The target is a DUF3828 domain-containing protein: MKYKLFTFIFLSILCSVTNASNDDKCFEDSKSLITNLYKNYPVDGNKIIESADRKTISRFFSNQLTNMLVKDYACRSNLNGVCNIDFNILSNAQDDIGKFSILQATDNIVTVKFNTPTHGEFIDFLIENKGKCKIIKNIKYDNNTNLIKILQQ

The starting binder is a nanobody, numbered sequentially along its chain: EVQLVESGGGLVQAGGSLRLFCAASGFPISRFGMAWLRQAPGKRREWVAYIRRRGLTYYADSVRDRFTISRDNAKNTVSLQMNSLKPEDTAIYFCAALPPYTKLSTLEDDPGVHWGQGTQVTVSS

Modelled complex:
């Protein structure tokens, strides 16, 4: 049994397999990646950033984007720091996510539509491969605005 | 003293246009999202347009494609271009400055929001 050698920390046993489940989780399908993102953060999409946990954030976001998000969140602890993110990154709005639908999902793009007046109409998740895993490379909010561009300001 | 002062309101015929201005003093609007809200007689105050610190804009469905919000951080002003005005647009229009992370759905309850005094817009049929 493989975990016997690996854990003794974990190696045993009865307790549970804690580290393995975190290390092994990967989304191989772009729609599944985005569906699970909203399932885990159904109200305030910025809760993923507020975890300040690179492992949690990098389940969904590329390493580059994870680094940028962590840096922007660290800026928020400064009372005078107005950081680049001042909106819900998963809905492109000032308010909670609300009702949405996935309009399309390809290997490279997942398009989400929002049905409330406090949101932008659409967002596009730009997807890349990391081995067999699908990962978010960027979020496009409109023709001229995307998450990486906002984070670089 | 922190202050927002609206101007440009008045009487206009249906189909006409008005441009509202909001001048801020005592604080830089560059640190705030800026909103226009309106209150029609007997109605609750409702937001109509919002512009983030970095210029991205949002509109209520009732005004989308007719109203345009813009900001000039160097002049410390926000404006609202209102085109194709309808009698239903008759209201007192308020400028508001929202600190970061203020939700539009709860902005009335946020003590960090700065409010203007309002300017009357009347659209005659």
């Amino acid at each position: 049994m493989k975990y016997k050698l690996f854990t003794f920390i974990f190696l045993s046993i009865l307790c549970s397999v804690t580290n393995a489940s975190n290390d092994d989780k990967c989304f191989e399908d772009s729609k599944s990646l985005i569906t699970n993102l909203y399932k885990n953060y159904p109200v305030d999409g910025n809760k993923i950033i507020e975890s300040a946990d690179r492992k949690t954030i990098s389940r969904f976001f590329s390493n580059q984007l994870t680094n940028m998000l962590v840096k922007d969140y660290a800026c928020r602890s400064n009372l005078n720091g107005v950081c680049n993110i001042d909106f819900n990154i998963l809905s492109n709005a000032q308010d909670d996510i609300g009702k949405f639908s996935i309009l399309q999902a390809t290997d490279n793009i997942v398009t989400v539509k929002f049905n409330t007046p406090t949101h932008g109409e659409f967002i596009d998740f730009l997807i890349e491969n990391k081995g067999k895993c699908k990962i978010i490379k960027n979020i496009k909010y409109d023709n001229n605005t995307n998450l990486i561009k906002i984070l670089q300001q | 003293e922190v202050q927002l002062v609206e101007s440009g309101g008045g009487l206009v015929q249906a189909g006409g246009s008005l441009r509202l201005f909001c001048a801020a003093s005592g604080f830089p609007i560059s640190r705030f999202g800026m909103a226009w809200l309106r209150q029609a007689p007997g109605k609750r105050r409702e937001w109509v347009a919002y512009i983030r610190r970095r210029g991205l804009t949002y509109y209520a469905d009732s005004v989308r494609d007719r109203f345009t919000i813009s900001r000039d951080n160097a002049k410390n002003t926000v404006s609202l271009q209102m085109n194709s005005l309808k009698p239903e647009d008759t209201a007192i229009y308020f400028c508001a400055a929202l600190p970061p992370y203020t939700k539009l759905s709860t902005l009335e309850d946020d003590p960090g929001v700065h409010w203007g005094q309002g300017t009357q817009v009347t659209v005659s049929s």

None of these binders has been made or tested, so every structure and binding effect here is a prediction.

## Round 1: Positions 52 and 59

The binder's CDR2 loop takes R to Y at position 52 and Y to F at position 59, and the variant scores below the starting design. Neither design can be placed reliably on the target, so contacts cannot explain the drop. The start remains the incumbent, the best design so far and the base for the next edits.

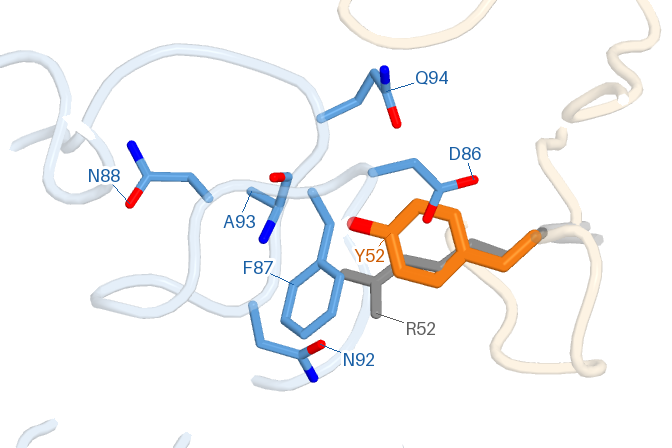
R to Y at position 52 near target D86, F87, N92 and Q94, with the old side chain in gray, the new one in orange and target residues in blue. Here and below, any dashes link polar atoms that lie close in one sampled model; a bond that most other predictions lack is treated as absent in the text.

## Round 2: Position 101

With Y to W at position 101, in CDR3, predicted affinity stays about level. The larger aromatic side chain leaves the binding mode just as uncertain, and the edit is not kept.

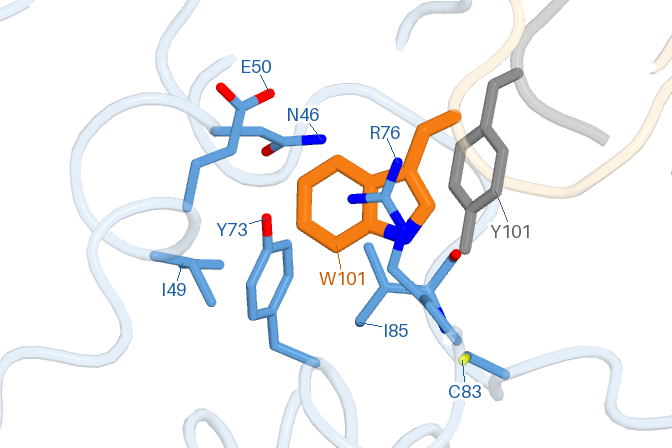
Y to W at position 101, with target N46, I49, Y73 and R76.

## Round 3: Positions 52 and 54

Pairing R to G at position 52 with R to Y at position 54 gives a variant that scores about the same as the incumbent. CDR2 gives up two positive charges, but without a dependable pose, that says little about what these arginines could do in a settled interface. Both arginines stay.

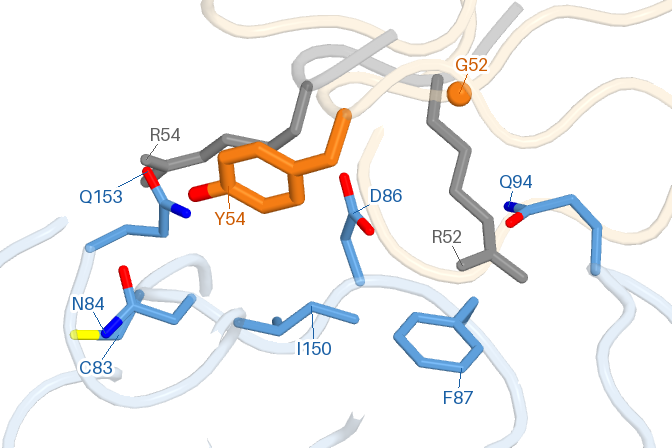
R to G at position 52 and R to Y at position 54, with target N84, D86, Q94 and Q153.

## Round 4: Position 56

The edit is L to K at position 56, in CDR2, and predicted affinity rises. The nanobody now adopts a well-defined pose, in which its K56 forms a salt bridge with target E121. Leucine has nothing to offer a carboxylate, so a flexible, positively charged side chain probably helps anchor the loop. This variant becomes the incumbent.

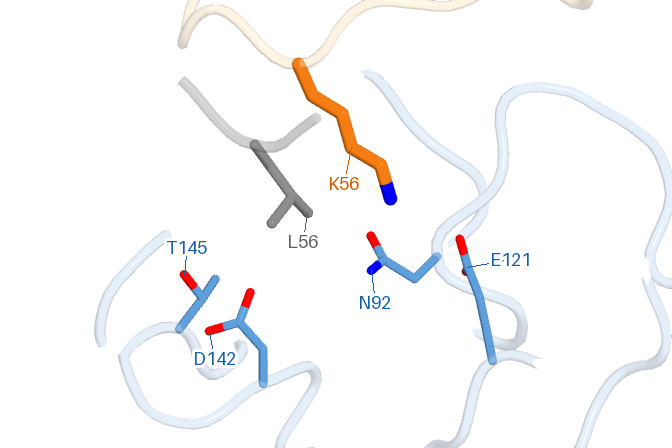
L to K at position 56, with target N92, E121, D142 and T145.

## Round 5: Positions 101 and 104

CDR3 receives Y to D at position 101 and L to I at position 104, and the pair outperforms the incumbent in silico. Binder Y101 lay against target N46, I49, Y73, R76 and I85, whereas the small aspartate only grazes target R76, V82 and D86. Binder I104 keeps the leucine's packing and backbone-to-backbone hydrogen bond with target Q94, and also reaches target T118.

Elsewhere, binder W47 and Y58 settle against target P117 and T118 respectively, and binder R53 replaces R52 against target D86. The nanobody may be seating itself better overall, though neither edit can be credited alone. Both carry forward.

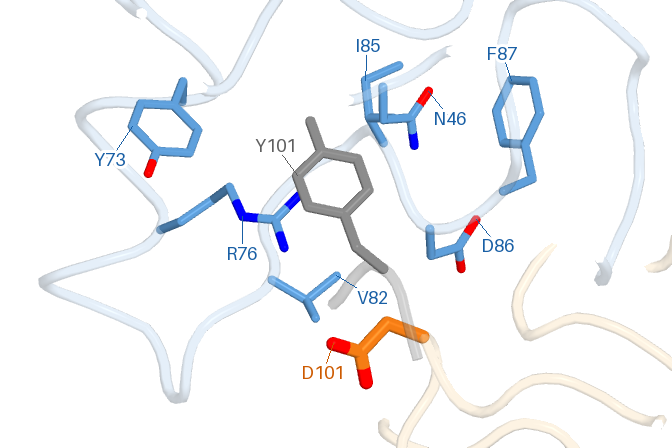
Y to D at position 101, with target Y73, R76, V82 and D86.

## Round 6: Positions 31 and 107

After R to S at position 31, in CDR1, and L to I at position 107, in CDR3, predicted affinity increases. Binder R31 only brushed target L79 and N80, and the serine makes no lasting contact. Neither residue at position 107 engages the target steadily. The contacts leave the gain unexplained, and both edits join the incumbent.

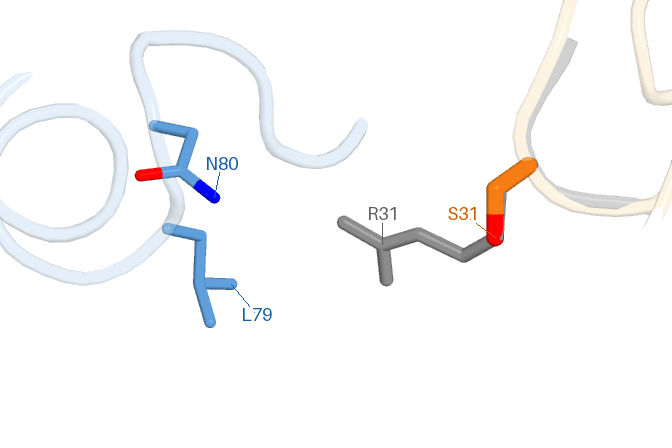
R to S at position 31, with target L79 and N80.

## Round 7: Positions 32 and 54

This round combines F to Y at position 32 with R to V at position 54, and predicted affinity falls sharply. Binder F32, in CDR1, had no stable contact. Binder R54, however, hydrogen-bonded to target N84, including its backbone, and to target Q153, against which it also rested. The variant has no reliable pose. Valine is short and cannot make those bonds, which makes it the likelier cause, though the tyrosine may contribute. The incumbent stands.

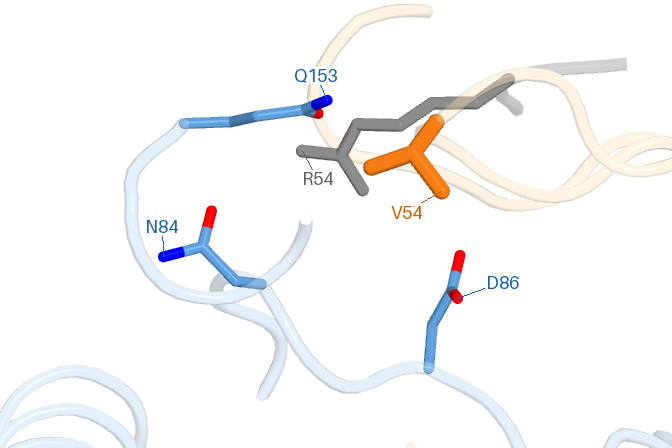
R to V at position 54, with target N84, D86 and Q153.

## Round 8: Positions 50 and 53

A variant with Y to A at position 50 and R to S at position 53, both in CDR2, scores far below the incumbent. Binder Y50 sat against target Q94, while binder R53 formed a salt bridge with target D86 and a hydrogen bond to the backbone of target C83. With both side chains cut short, the nanobody's placement becomes uncertain. The replacements probably cannot span those gaps, and neither is kept.

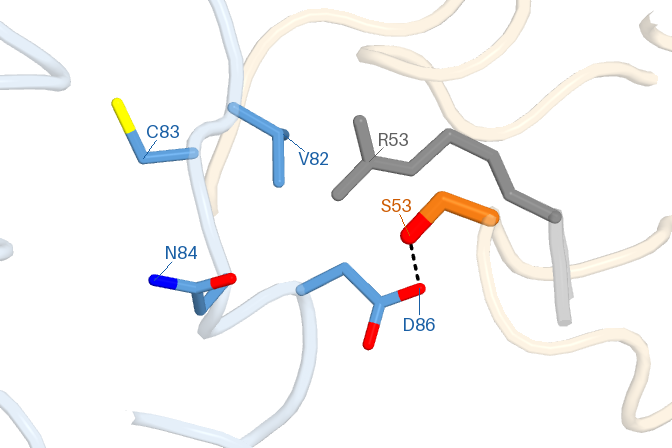
R to S at position 53, with target V82, C83, N84 and D86.

## Round 9: Positions 106, 109 and 110

Three CDR3 edits arrive together: T to E at position 106, D to S at position 109 and D to N at position 110. The variant scores above the incumbent and replaces it. None of these positions holds a contact with the target before or after. The loop's slightly reduced negative charge or a change in its preferred shape could matter, but the contacts give no answer.

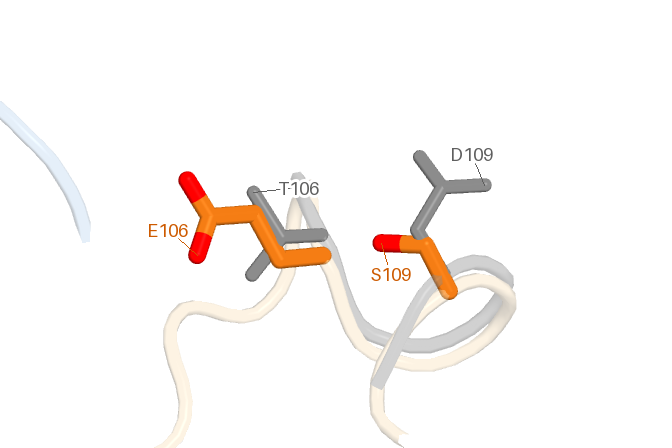
T to E at position 106 and D to S at position 109, with no target residue near enough to draw.

## Round 10: Positions 100 and 103

With P to N at position 100 and K to N at position 103, the design underperforms in silico by a wide margin. Binder P100 rested on target V82, and its backbone hydrogen-bonded to target Q94. Binder K103 formed salt bridges with target D44 and D96 and lay along D95. The variant no longer docks in a definite way. Losing proline's rigidity may loosen CDR3, and a neutral asparagine cannot balance that acidic patch. Both edits are dropped.

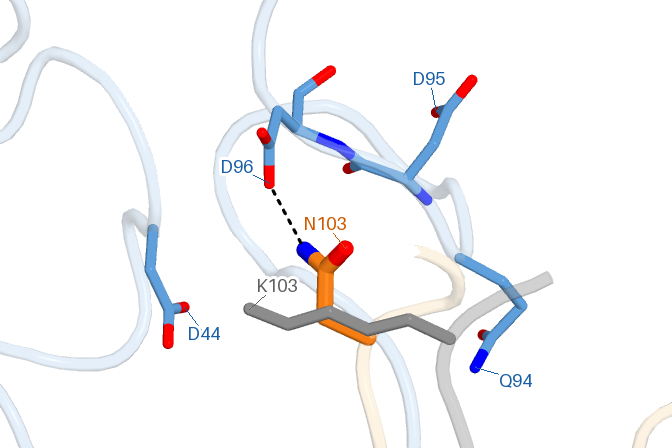
K to N at position 103, with target D44, Q94, D95 and D96.

## Round 11: Positions 53 and 59

The edits are R to G at position 53 and Y to L at position 59, and predicted affinity decreases steeply. Glycine loses the salt bridge to target D86 and the hydrogen bond to target C83, while binder position 59 only skims target P117 either way. Over in CDR3, binder P100 and T102 lose their backbone hydrogen bonds to target Q94.

Together with round 8, this suggests that binder R53 helps hold both loops in place, although it is not changed alone in either round. The incumbent is unchanged.

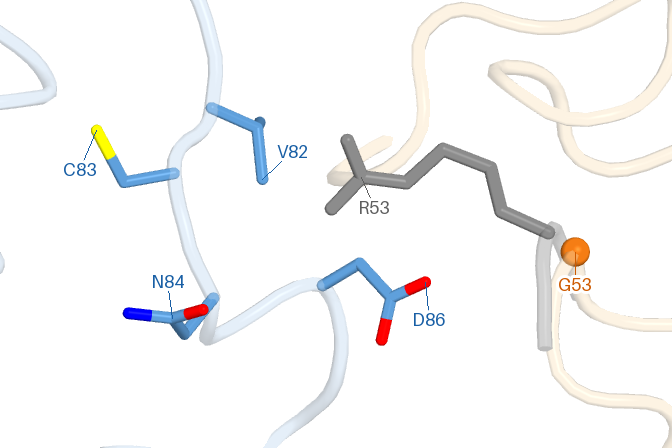
R to G at position 53, with target V82, C83, N84 and D86.

## Round 12: Positions 50 and 54

Combining Y to H at position 50 with R to Y at position 54 yields a design that scores far below the incumbent. The original side chains met target Q94 (from binder Y50) and target N84 and Q153 (from binder R54). The variant lacks a trustworthy pose and is set aside. The same tyrosine at position 54 was part of a neutral pair in round 3, perhaps because there was then no settled interface to disrupt.

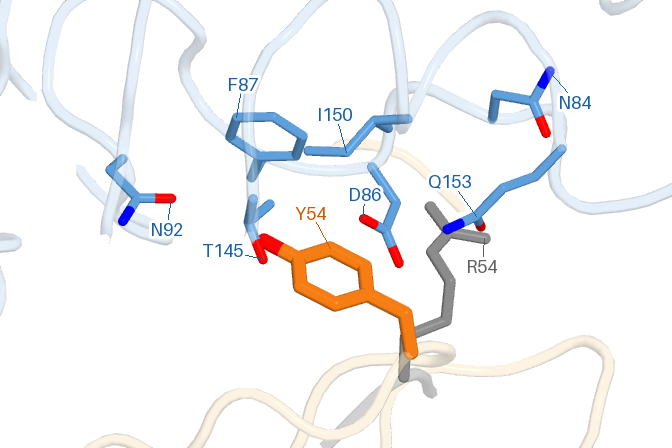
R to Y at position 54, with target N84, D86, I150 and Q153.

## Round 13: Positions 53 and 54

CDR2 takes R to P at position 53 and R to D at position 54, and predicted affinity falls a long way. The arginines bonded to target C83, N84, D86 and Q153, and without them no clear binding mode emerges. Proline may distort the loop, and aspartate would put a negative charge near target D86. Neither edit is retained.

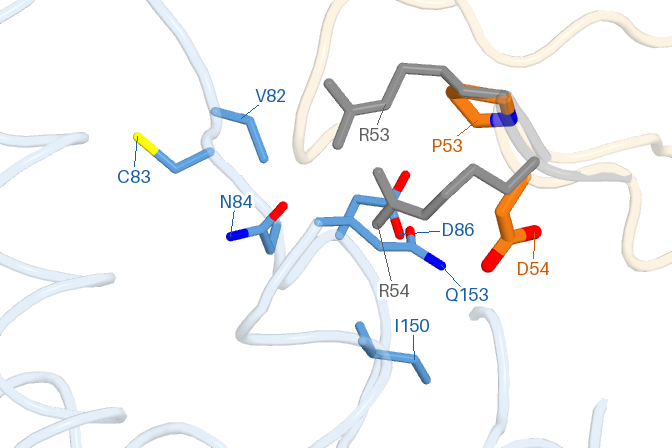
R to P at position 53 and R to D at position 54, laid onto the incumbent's pose, with target C83, N84, D86 and Q153.

## Round 14: Positions 56, 101 and 102

This variant carries K to Q at position 56, D to E at position 101 and T to S at position 102, and it heavily underperforms the incumbent in silico. In the incumbent, K56 now lies against target N92 and forms its salt bridge with target D142, and glutamine keeps only faint contact there. Binder D101 by now pairs with target R76, a salt bridge that glutamate preserves. Binder S102 loses the backbone hydrogen bond that threonine made to target Q94.

New hydrogen bonds appear from binder Y50, Y58 and I104, but apparently do not compensate. The contacts point toward positions 56 and 102 without separating them, and all three edits are discarded.

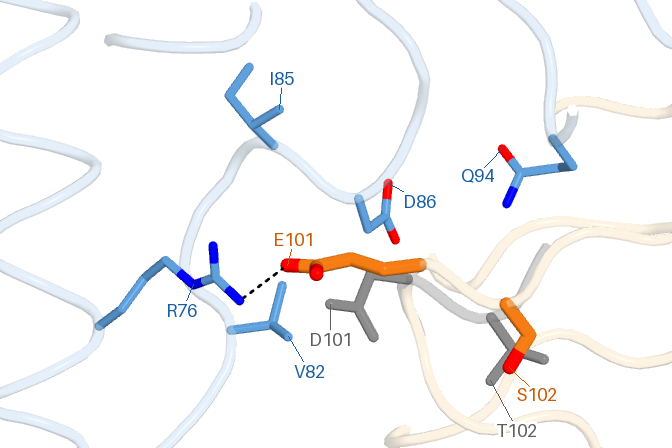
D to E at position 101 and T to S at position 102, with target R76, V82, D86 and Q94.

## Round 15: Positions 56 and 98

With K to L at position 56 and L to P at position 98, predicted affinity decreases. Restoring the starting leucine removes the salt bridge to target D142, and binder R52 loses hydrogen bonds to target Q94 and the backbone of N92. This fits round 4 in suggesting that position 56 needs its charge. Binder position 98 stays out of steady contact, though a proline there could reshape CDR3. The incumbent holds.

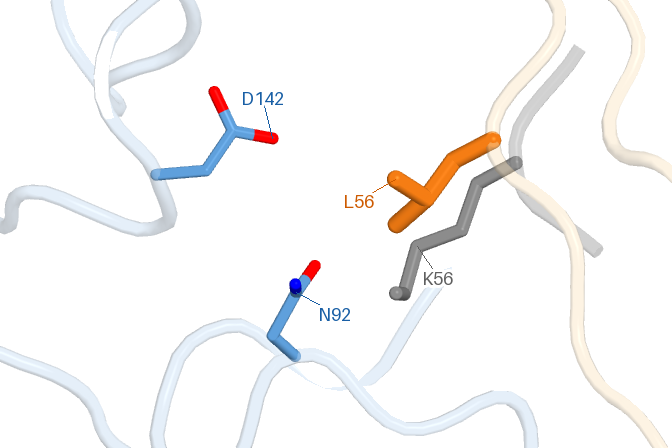
K to L at position 56, with target N92 and D142.

## Round 16: Positions 29, 31 and 54

The edits are I to L at position 29, S to L at position 31 and R to H at position 54, and the result scores far below the incumbent. The CDR1 leucines make little or no contact. Histidine keeps the hydrogen bond and packing with target Q153 but misses the backbone of target N84.

Nearby, binder R53 loses its packing against target D86, and binder K56 switches from target D142 to E121. The shorter side chain may let CDR2 slip, although the CDR1 edits could share the blame. None is kept.

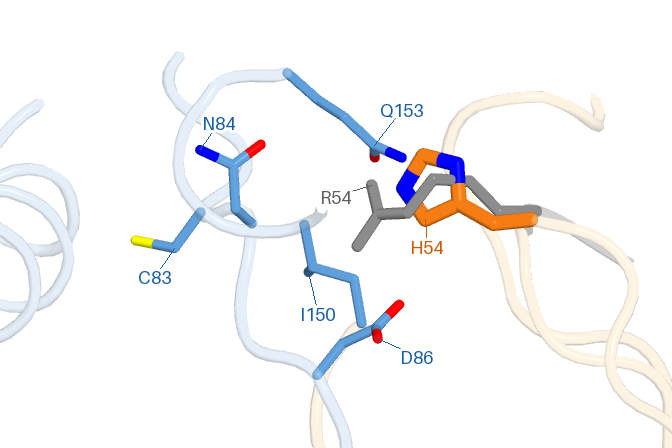
R to H at position 54, with target N84, D86 and Q153.

## Round 17: Position 54

On its own, R to T at position 54 makes predicted affinity fall. Threonine loses the hydrogen bonds to target N84 and Q153 and scarcely reaches the latter. This isolates a contribution from binder R54, probably owed to its length and hydrogen-bonding tip. The drop is milder than in rounds 7, 12, 13 and 16, where different replacements or accompanying edits may have added to the cost. The arginine stays.

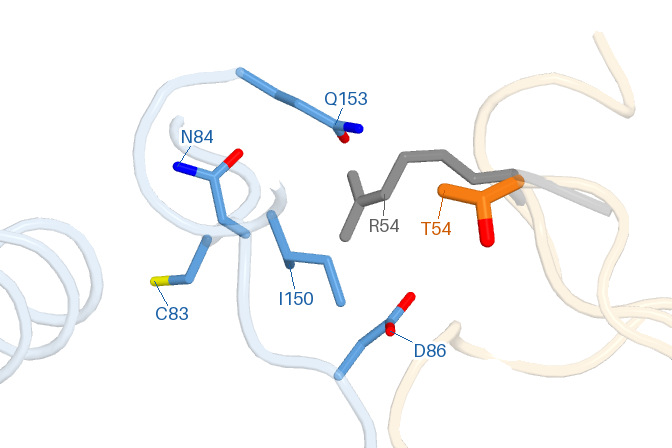
R to T at position 54, with target N84, D86 and Q153.

## What the predictions favor

The best design is the incumbent from round 9, which scores far above the start: EVQLVESGGGLVQAGGSLRLFCAASGFPISSFGMAWLRQAPGKRREWVAYIRRRGKTYYADSVRDRFTISRDNAKNTVSLQMNSLKPEDTAIYFCAALPPDTKISEIESNPGVHWGQGTQVTVSS

It differs from the starting nanobody by carrying S31, K56, D101, I104, E106, I107, S109 and N110, and its modelled interface is well defined.

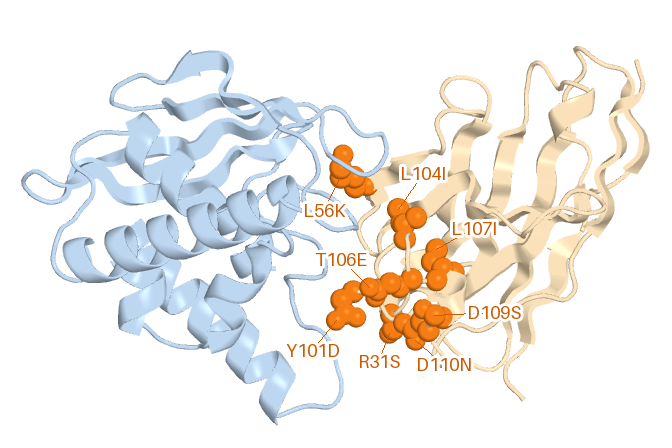
The whole final complex, with the target in pale blue, the binder in pale orange and the side chains that differ from the start as orange spheres.

The predictions favor long, positively charged side chains in CDR2. Binder R53 pairs with target D86, binder K56 pairs with target D142, and binder R54 reaches target Q153 and the backbone of N84. Single edits support K56 and R54, while the case for R53 rests on combined edits.

Around target N92 and Q94, the modelled interface relies on packing and hydrogen bonds, supplied by binder R52, the aromatic Y50 and Y58, and CDR3's P100, T102 and I104. Complementary charges flank this center, with binder K103 facing target D44 and D96 and binder D101 facing target R76. The binder's framework adds W47, D61 and R64 against target P117 and T118.

The predictions disfavor shortening or neutralizing binder positions 53, 54 and 56. Variants that replace binder Y50, P100, T102 or K103 also fare poorly, though always alongside other edits. There appears to be more freedom at binder positions 31, 106, 107, 109 and 110, where edits accompany gains in predicted affinity without any steady contact with the target.